Researcher: The target is an ATP-binding protein from Streptomyces, possibly just one domain of it, and the binder is a nanobody, numbered sequentially along its chain.

Target: MTAGEARDTVRHLLDGHYAARGGPSGTEVADALLVTSELVTNANRHGGGLTAFSAHVVHGELMLQITDRSPLSPHVLEAERSTPGGFGWALASRLCRTLYVRPLPDGSGKTIVACLPL

Starting design: QVQLVESGGGLVQAGGSLRLSCAASRRISTGYVVAWFRQAPGKEREFVAKISSSGSSTTYGDSVKGRFTISRDNAEYLVYLQMDSLKPEDTAVYYCAANLIYYVENPPENYEYWGQGTQVTVSS

Structure prediction before any mutation:
């Protein structure tokens, strides 16, 4: 799954959420799409490839779960690169109400859990 | 619980066509990734085709690429497998499988829900 496909999925989900609500009062949709793009891009570029993706609206928040093949945290992966233009973890941390890493039980990767206000 | 029901299997001559259908037992408000698998006697379950929740992305096993087409009707929660140019080696039980998220990889262990299977028999 590409970052573009994930953004389109989240856009469609949020369009449904706001259809009866008159739209967002601020930057909620733009922030959600940006965080989606950054997390999926990180999974594909630095996480060994995206292996699962889910998105849900729960209690007025968007909950994203992005699974990849690397058990290393996004911050550790970025710190080991020599190339500029790394992962937007700091950006995601600022925009998300909650952001954390859940290791897979078998050590084969991790799930990033992100919750954004709507 | 979501249940998947396959239909459209049967007996067909080599070179013929069949269309399989996979129906969900209820509406699905989450992601809905669907794949077809097949199992011939004495063989392991083989990946045939996968379609993304939106229908915008499809993946095929090498042995069926160019002959089989997966498609979906998201309004009705129906997924189809059009099988053309059938060969005797396509003879198998065909299974519909799903996960209720937007993306998973091809291996069968990534799918939570399975149909009962439908027999496809291709005679020479």
């Amino acid at each position: 799954m590409t970052a573009g496909e994930a953004r389109d999925t989240v856009r469609h989900l949020l369009d449904g959420h706001y259809a009866a609500r008159g739209g967002p009062s601020g930057t909620e949709v733009a922030d959600a799409l940006l965080v989606t793009s950054e997390l999926v891009t990180n999974a594909n570029r630095h996480g060994g490839g995206l292996t699962a993706f889910s998105a849900h609206v729960v209690h007025g928040e968007l909950m994203l779960q992005i699974t990849d093949r690397s058990p290393l945290s996004p911050h550790v992966l970025e710190a080991e690169r020599s190339t500029p233009g790394g992962f937007g973890w700091a950006l995601a941390s600022r925009l998300c109400r909650t952001l954390y890493v859940r290791p897979l039980p078998d050590g084969s990767g991790k799930t990033i859990v992100a919750c954004l206000p709507l | 619980q979501v249940q998947l029901v396959e239909s459209g299997g049967g007996l067909v001559q080599a070179g013929g066509s069949l269309r399989l259908s996979c129906a969900a037992s209820r509406r699905i408000s989450t992601g809905y990734v669907v794949a077809w698998f097949r199992q011939a006697p004495g063989k392991e379950r083989e990946f045939v085709a996968k379609i993304s929740s939106s229908g915008s992305s499809t993946t095929y096993g090498d042995s069926v690429k160019g002959r089989f087409t997966i498609s979906r009707d998201n309004a009705e929660y129906l997924v189809y497998l059009q099988m053309d140019s059938l060969k005797p080696e396509d003879t198998a039980v065909y299974y519909c499988a799903a996960n209720l998220i937007y993306y998973v990889e091809n291996p069968p262990e990534n799918y939570e829900y399975w149909g009962q299977g439908t027999q496809v028999t291709v005679s020479s």

How does the nanobody sit?

Modeller: The prediction finds no placement it trusts. All structures and outcomes here are computed, and none is confirmed by experiment.

Researcher: What does N106D in the binder's CDR3 do?

Modeller: It scores far above the start and becomes the incumbent. The nanobody now settles against a target strand and a helix. Asp106 makes no lasting contact with the target, so contacts don't explain the gain; its negative charge may influence the loop's shape.

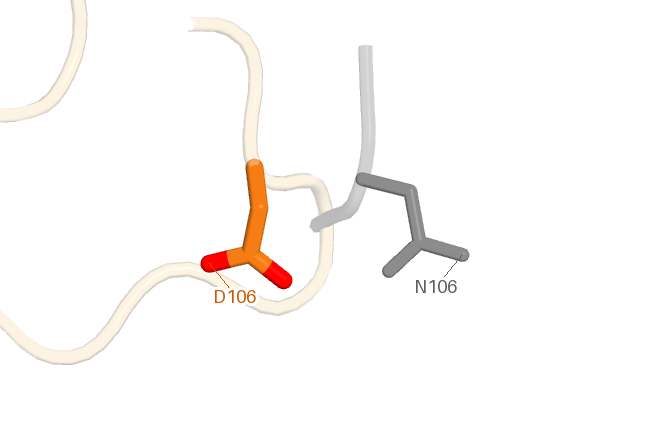
N106D, with no target residue close enough to draw; close-ups show old side chains gray, new ones orange and target residues blue. In every panel, a dashed line is a polar contact in that particular model; only those that persist from model to model count as bonds in the text.

Researcher: And L100P, Y102G and V104N together in CDR3?

Modeller: That mutant scores far below the incumbent, with no reliable pose. Binder Leu100 only grazed target Ser54, but Tyr102 lay against target Met1 and Phe53, and Val104 against target Leu50 and Thr51. The two also formed backbone hydrogen bonds to Phe53 and Thr51, respectively, like a strand joining a sheet. Proline and glycine could both disrupt that pairing.

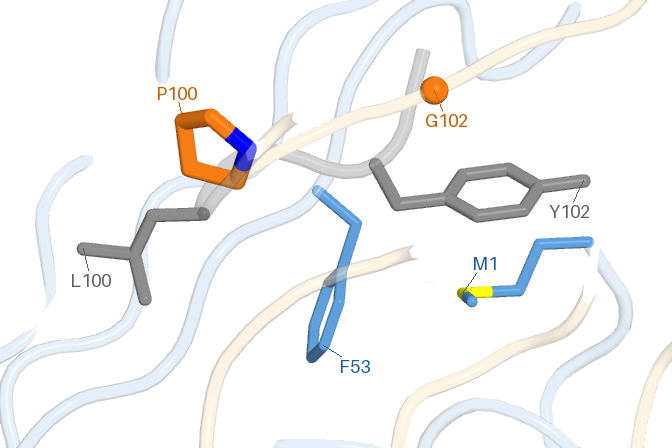
Y102G and L100P laid onto the earlier pose, with target Met1 and Phe53.

Researcher: What about S56G in CDR2?

Modeller: It scores below the incumbent. Binder Ser56 nestled against Asp8 on the target helix and hydrogen-bonded to it, while glycine keeps no steady contact. A small hydroxyl seems well suited to that carboxylate.

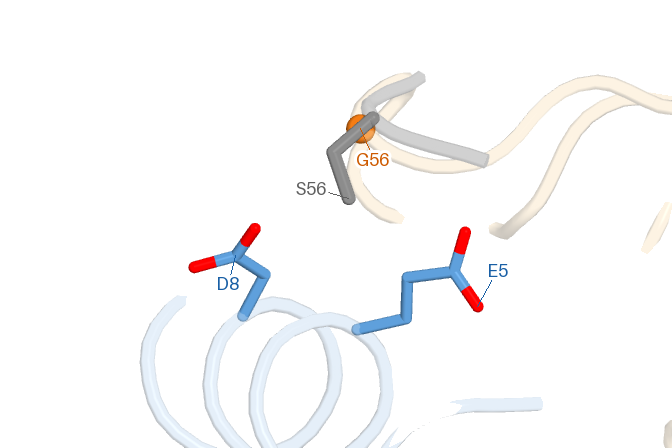
S56G with target Glu5 and Asp8.

Researcher: Suppose CDR2 takes S54V and CDR3 takes Y102L.

Modeller: The pair scores far below, and the placement becomes uncertain. Binder Ser54 rested on target Asp8 and His12, polar neighbours that may suit valine poorly. Leucine also lacks the flat ring that met target Met1 and Phe53. Either could be responsible.

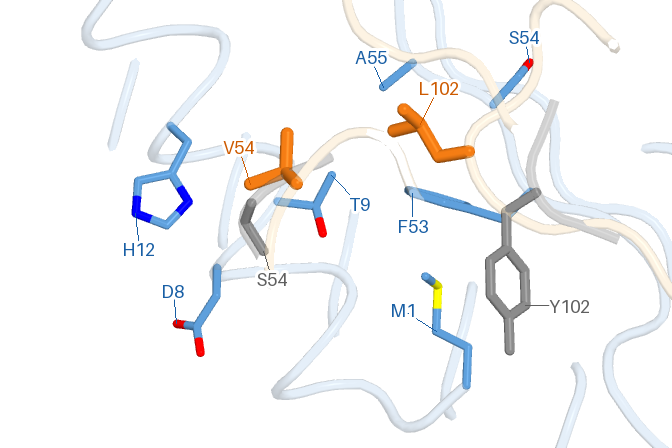
Y102L and S54V with target Met1, Asp8, His12 and Phe53.

Researcher: How do S53N in CDR2 plus I101E and Y102D in CDR3 fare?

Modeller: They score far below the incumbent, without a dependable pose. Binder Ser53 brushed target Thr9 and His12, and Ile101 brushed target Ala52, Phe53 and Ser54. Putting adjacent carboxylates beside a partly nonpolar surface is plausibly costly, since they must shed water.

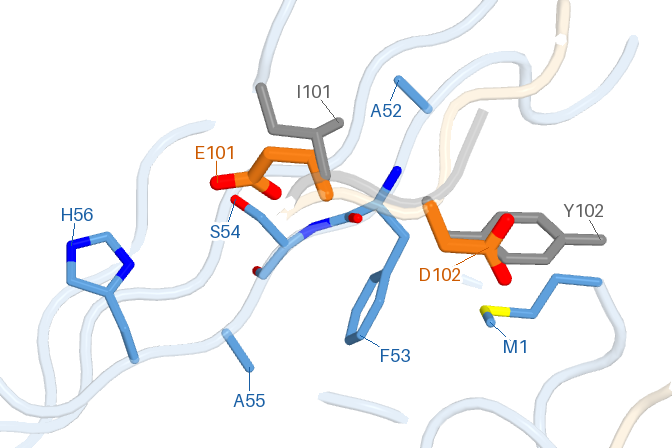
Y102D and I101E laid onto the earlier pose, with target Met1, Ala52, Phe53 and Ser54.

Researcher: And Y102F alone?

Modeller: This one scores below the incumbent. Binder Phe102 keeps the backbone bond to target Phe53 and the packing on Met1, but no longer packs against Phe53. Removing the hydroxyl may shift the ring in this setting.

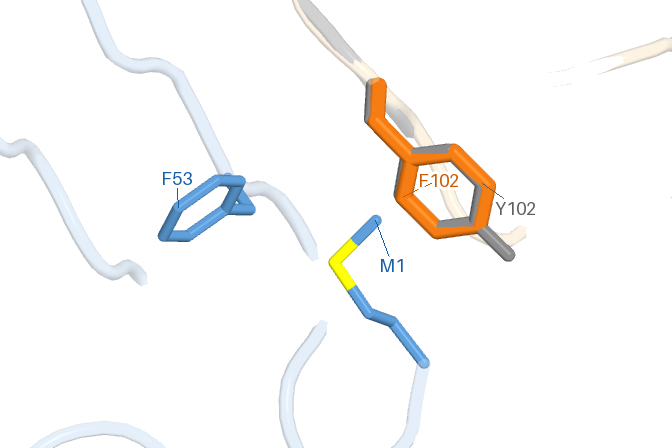
Y102F with target Met1 and Phe53.

Researcher: What of I28T, S53G and N99D, one in each CDR?

Modeller: Together they score far below, and no trustworthy pose remains. Binder Ile28 and Asn99 had no persistent target contact, and Ser53 only skimmed the helix. Contacts explain little here; altered loop shapes are a possibility.

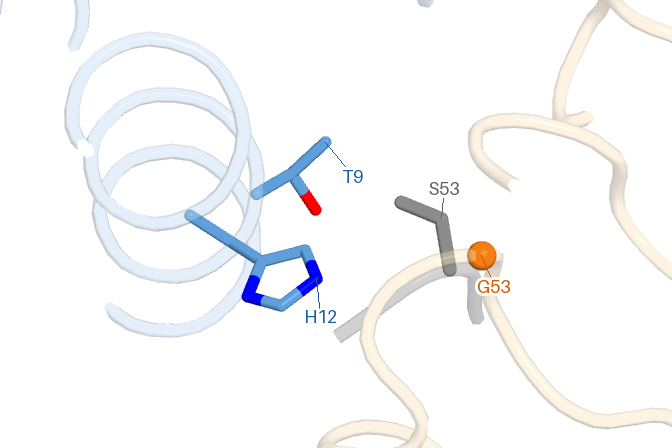
S53G with target Thr9 and His12.

Researcher: Take T30S in CDR1 with Y102R and V104G in CDR3.

Modeller: The mutant scores far below the incumbent and has no clear placement. Binder Thr30 just reached target Leu13. Arginine puts a charge where the ring met target Met1, and glycine removes the side chain covering target Leu50 and Thr51. Both could unsettle the strand pairing.

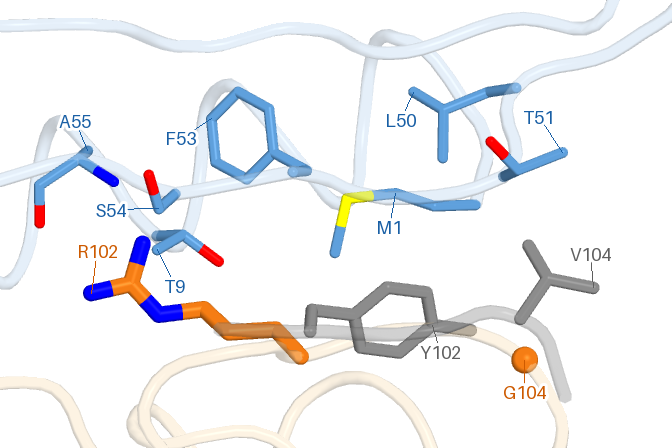
Y102R and V104G laid onto the earlier pose, with target Met1, Leu50, Thr51 and Phe53.

Researcher: What happens with Y102I and E105Q in CDR3?

Modeller: They score far below, leaving the pose unresolved. Isoleucine is hydrophobic but shaped quite differently from a ring. Binder Glu105 lightly touched target Arg69, so neutralizing it may also remove some attraction. The two effects can't be separated.

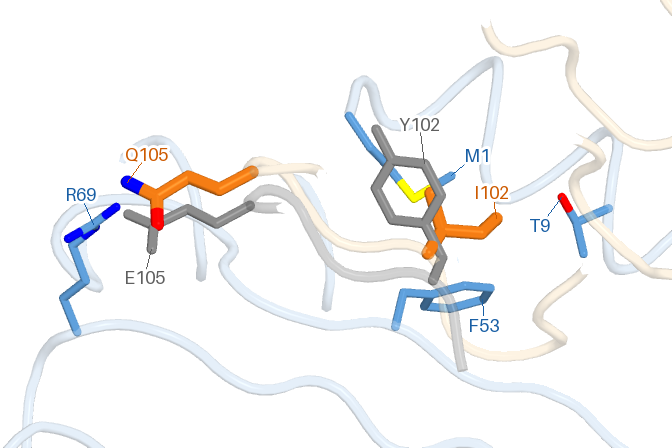
Y102I and E105Q with target Met1, Phe53 and Arg69.

Researcher: And I101Y on its own?

Modeller: It scores far below the incumbent. Binder Ile101 made only glancing contact with target Ala52, Phe53 and Ser54, yet tyrosine leaves no convincing pose. There may be too little room for a ring against the strand.

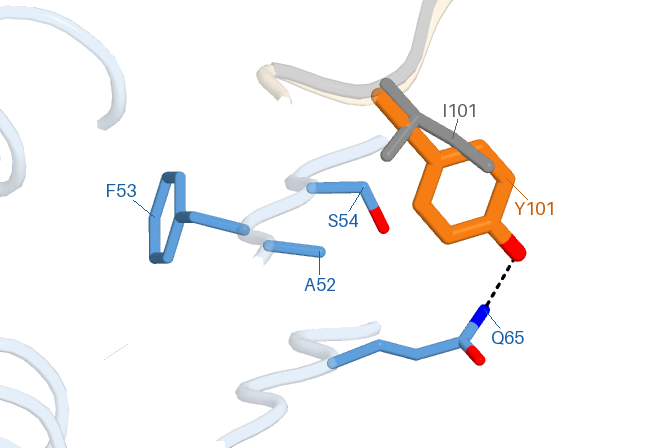
I101Y with target Ala52, Phe53, Ser54 and Gln65.

Researcher: What about T30Q, I101T and Y102F together?

Modeller: This mutant scores above the incumbent and replaces it. Binder Gln30 lightly touches target His12 and Gly16 as well as Leu13. Thr101 packs on target Ser54, plausibly a good match for a small polar side chain. Phe102 covers target Met1, Leu50 and Phe53 with its backbone bond intact, and binder Leu100 gains packing on target His56. Since Y102F alone lost ground, the gain presumably depends on one or both companions.

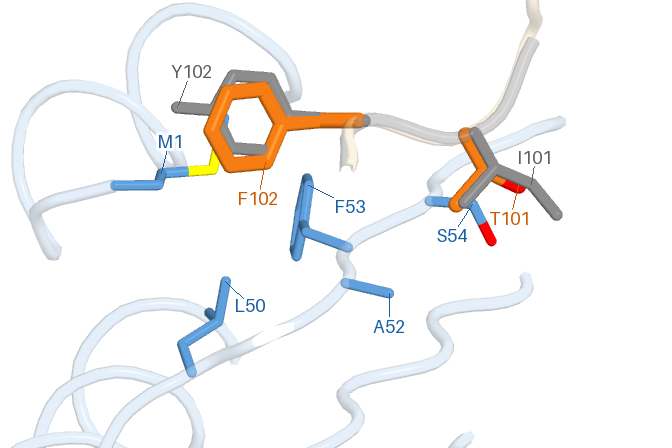
Y102F and I101T with target Met1, Leu50, Ala52, Phe53 and Ser54.

Researcher: From there, what does Q30S do?

Modeller: It scores far below the new incumbent. Binder Ser30 retains only a faint contact with target Leu13, and Leu100 loses its packing on target His56. Glutamine's reach along the helix may help orient the whole nanobody.

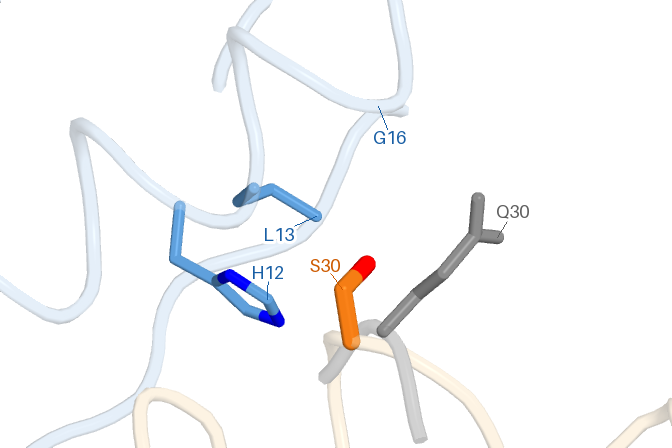
Q30S with target His12, Leu13 and Gly16.

Researcher: And L100K in CDR3?

Modeller: That scores below the incumbent. Binder Leu100 lay against target His56, whereas lysine merely grazes target Phe53 and Ser54. A compact nonpolar group probably suits the histidine ring better than a flexible, charged one.

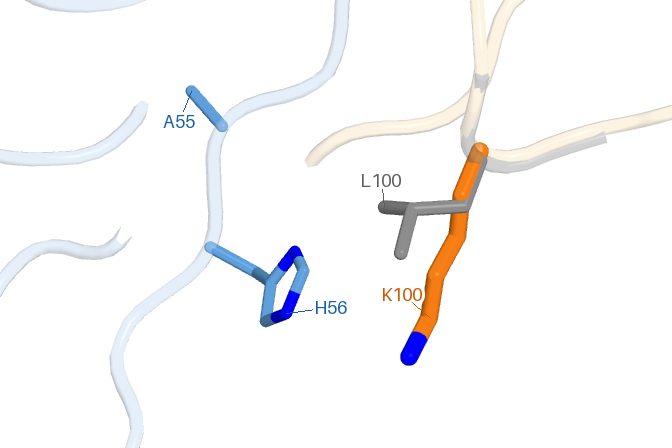
L100K with target Ala55 and His56.

Researcher: How about S29N in CDR1 with F102W in CDR3?

Modeller: The pair scores far above and becomes the incumbent. Binder position 29 trades a backbone hydrogen bond to target His12 for packing against it. Trp102 keeps target Met1, Leu50 and the backbone bond to Phe53, while its other packing moves from Phe53 to Ala52. The broader ring may fill this nonpolar patch better, but neither mutation is isolated.

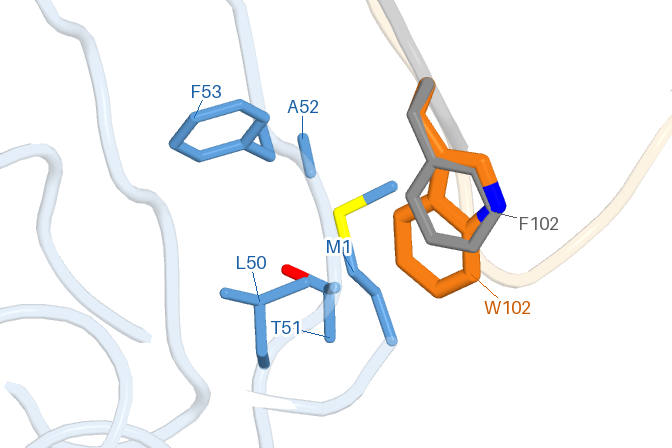
F102W with target Met1, Leu50, Thr51, Ala52 and Phe53.

Researcher: What does S53G do by itself here?

Modeller: It scores far below the incumbent. Binder Ser53 brushed target Thr9 and His12; glycine brushes only His12, and binder Asn29 stops packing on that histidine. The serine may steady the loops against the helix.

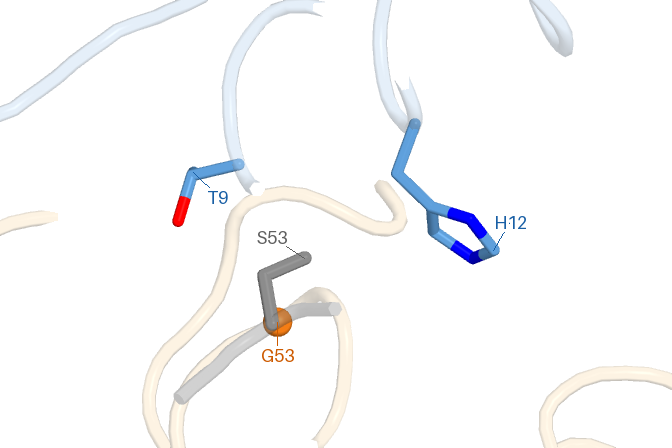
S53G with target Thr9 and His12.

Researcher: And P107S in CDR3?

Modeller: The mutant scores below the incumbent. Neither side chain holds a contact with the target, so the cause is unclear, though proline's rigidity may support CDR3.

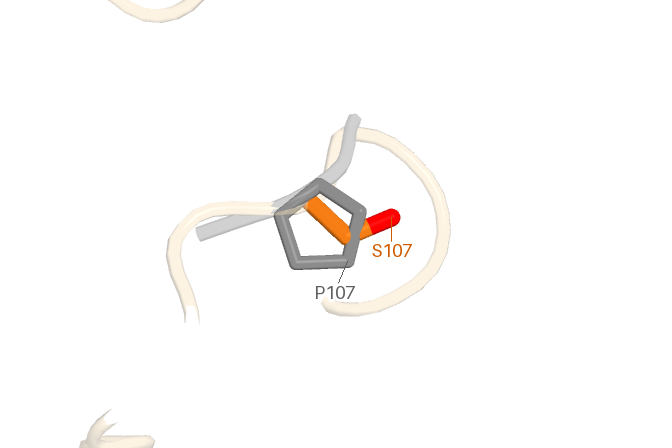
P107S, with no target residue close enough to draw.

Researcher: Which design is best overall, and what does this target want?

Modeller: The best carries S29N, T30Q, I101T, Y102W and N106D. It scores far above the start, with a confidently predicted interface.

Final design: QVQLVESGGGLVQAGGSLRLSCAASRRINQGYVVAWFRQAPGKEREFVAKISSSGSSTTYGDSVKGRFTISRDNAEYLVYLQMDSLKPEDTAVYYCAANLTWYVEDPPENYEYWGQGTQVTVSS

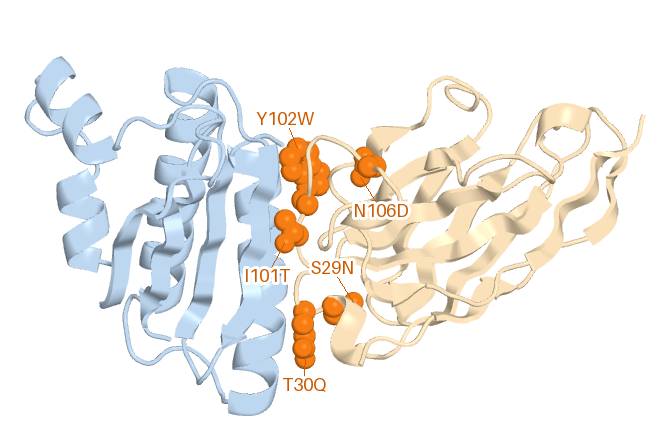
The final complex, target pale blue and binder pale orange, with side chains that differ from the start as orange spheres.

Modeller: The predictions favor a CDR3 that pairs with the target strand, through backbone bonds from binder Trp102 to target Phe53 and from Val104 to Thr51. They favor a broad aromatic at 102 over target Met1, Leu50 and Ala52, compact threonine at 101 against target Ala52 and Ser54, and leucine at 100 on target His56. Binder Tyr103 adds packing on Ala52.

Along the target helix, they favor small polar side chains. Binder Ser54 and Ser56 meet Asp8, Ser57 hydrogen-bonds to Glu5, and Asn29 and framework Asn74 lie against His12, the latter with a hydrogen bond. Binder Gln30, Ser53, Asp106 and Pro107 are worth keeping despite little or no direct contact.

The predictions argue against tyrosine at binder position 101, lysine at 100, serine at 30 or 107, and glycine at 53 or 56. Every mutant lacking an aromatic at 102 also loses its pose, although each carries other mutations too.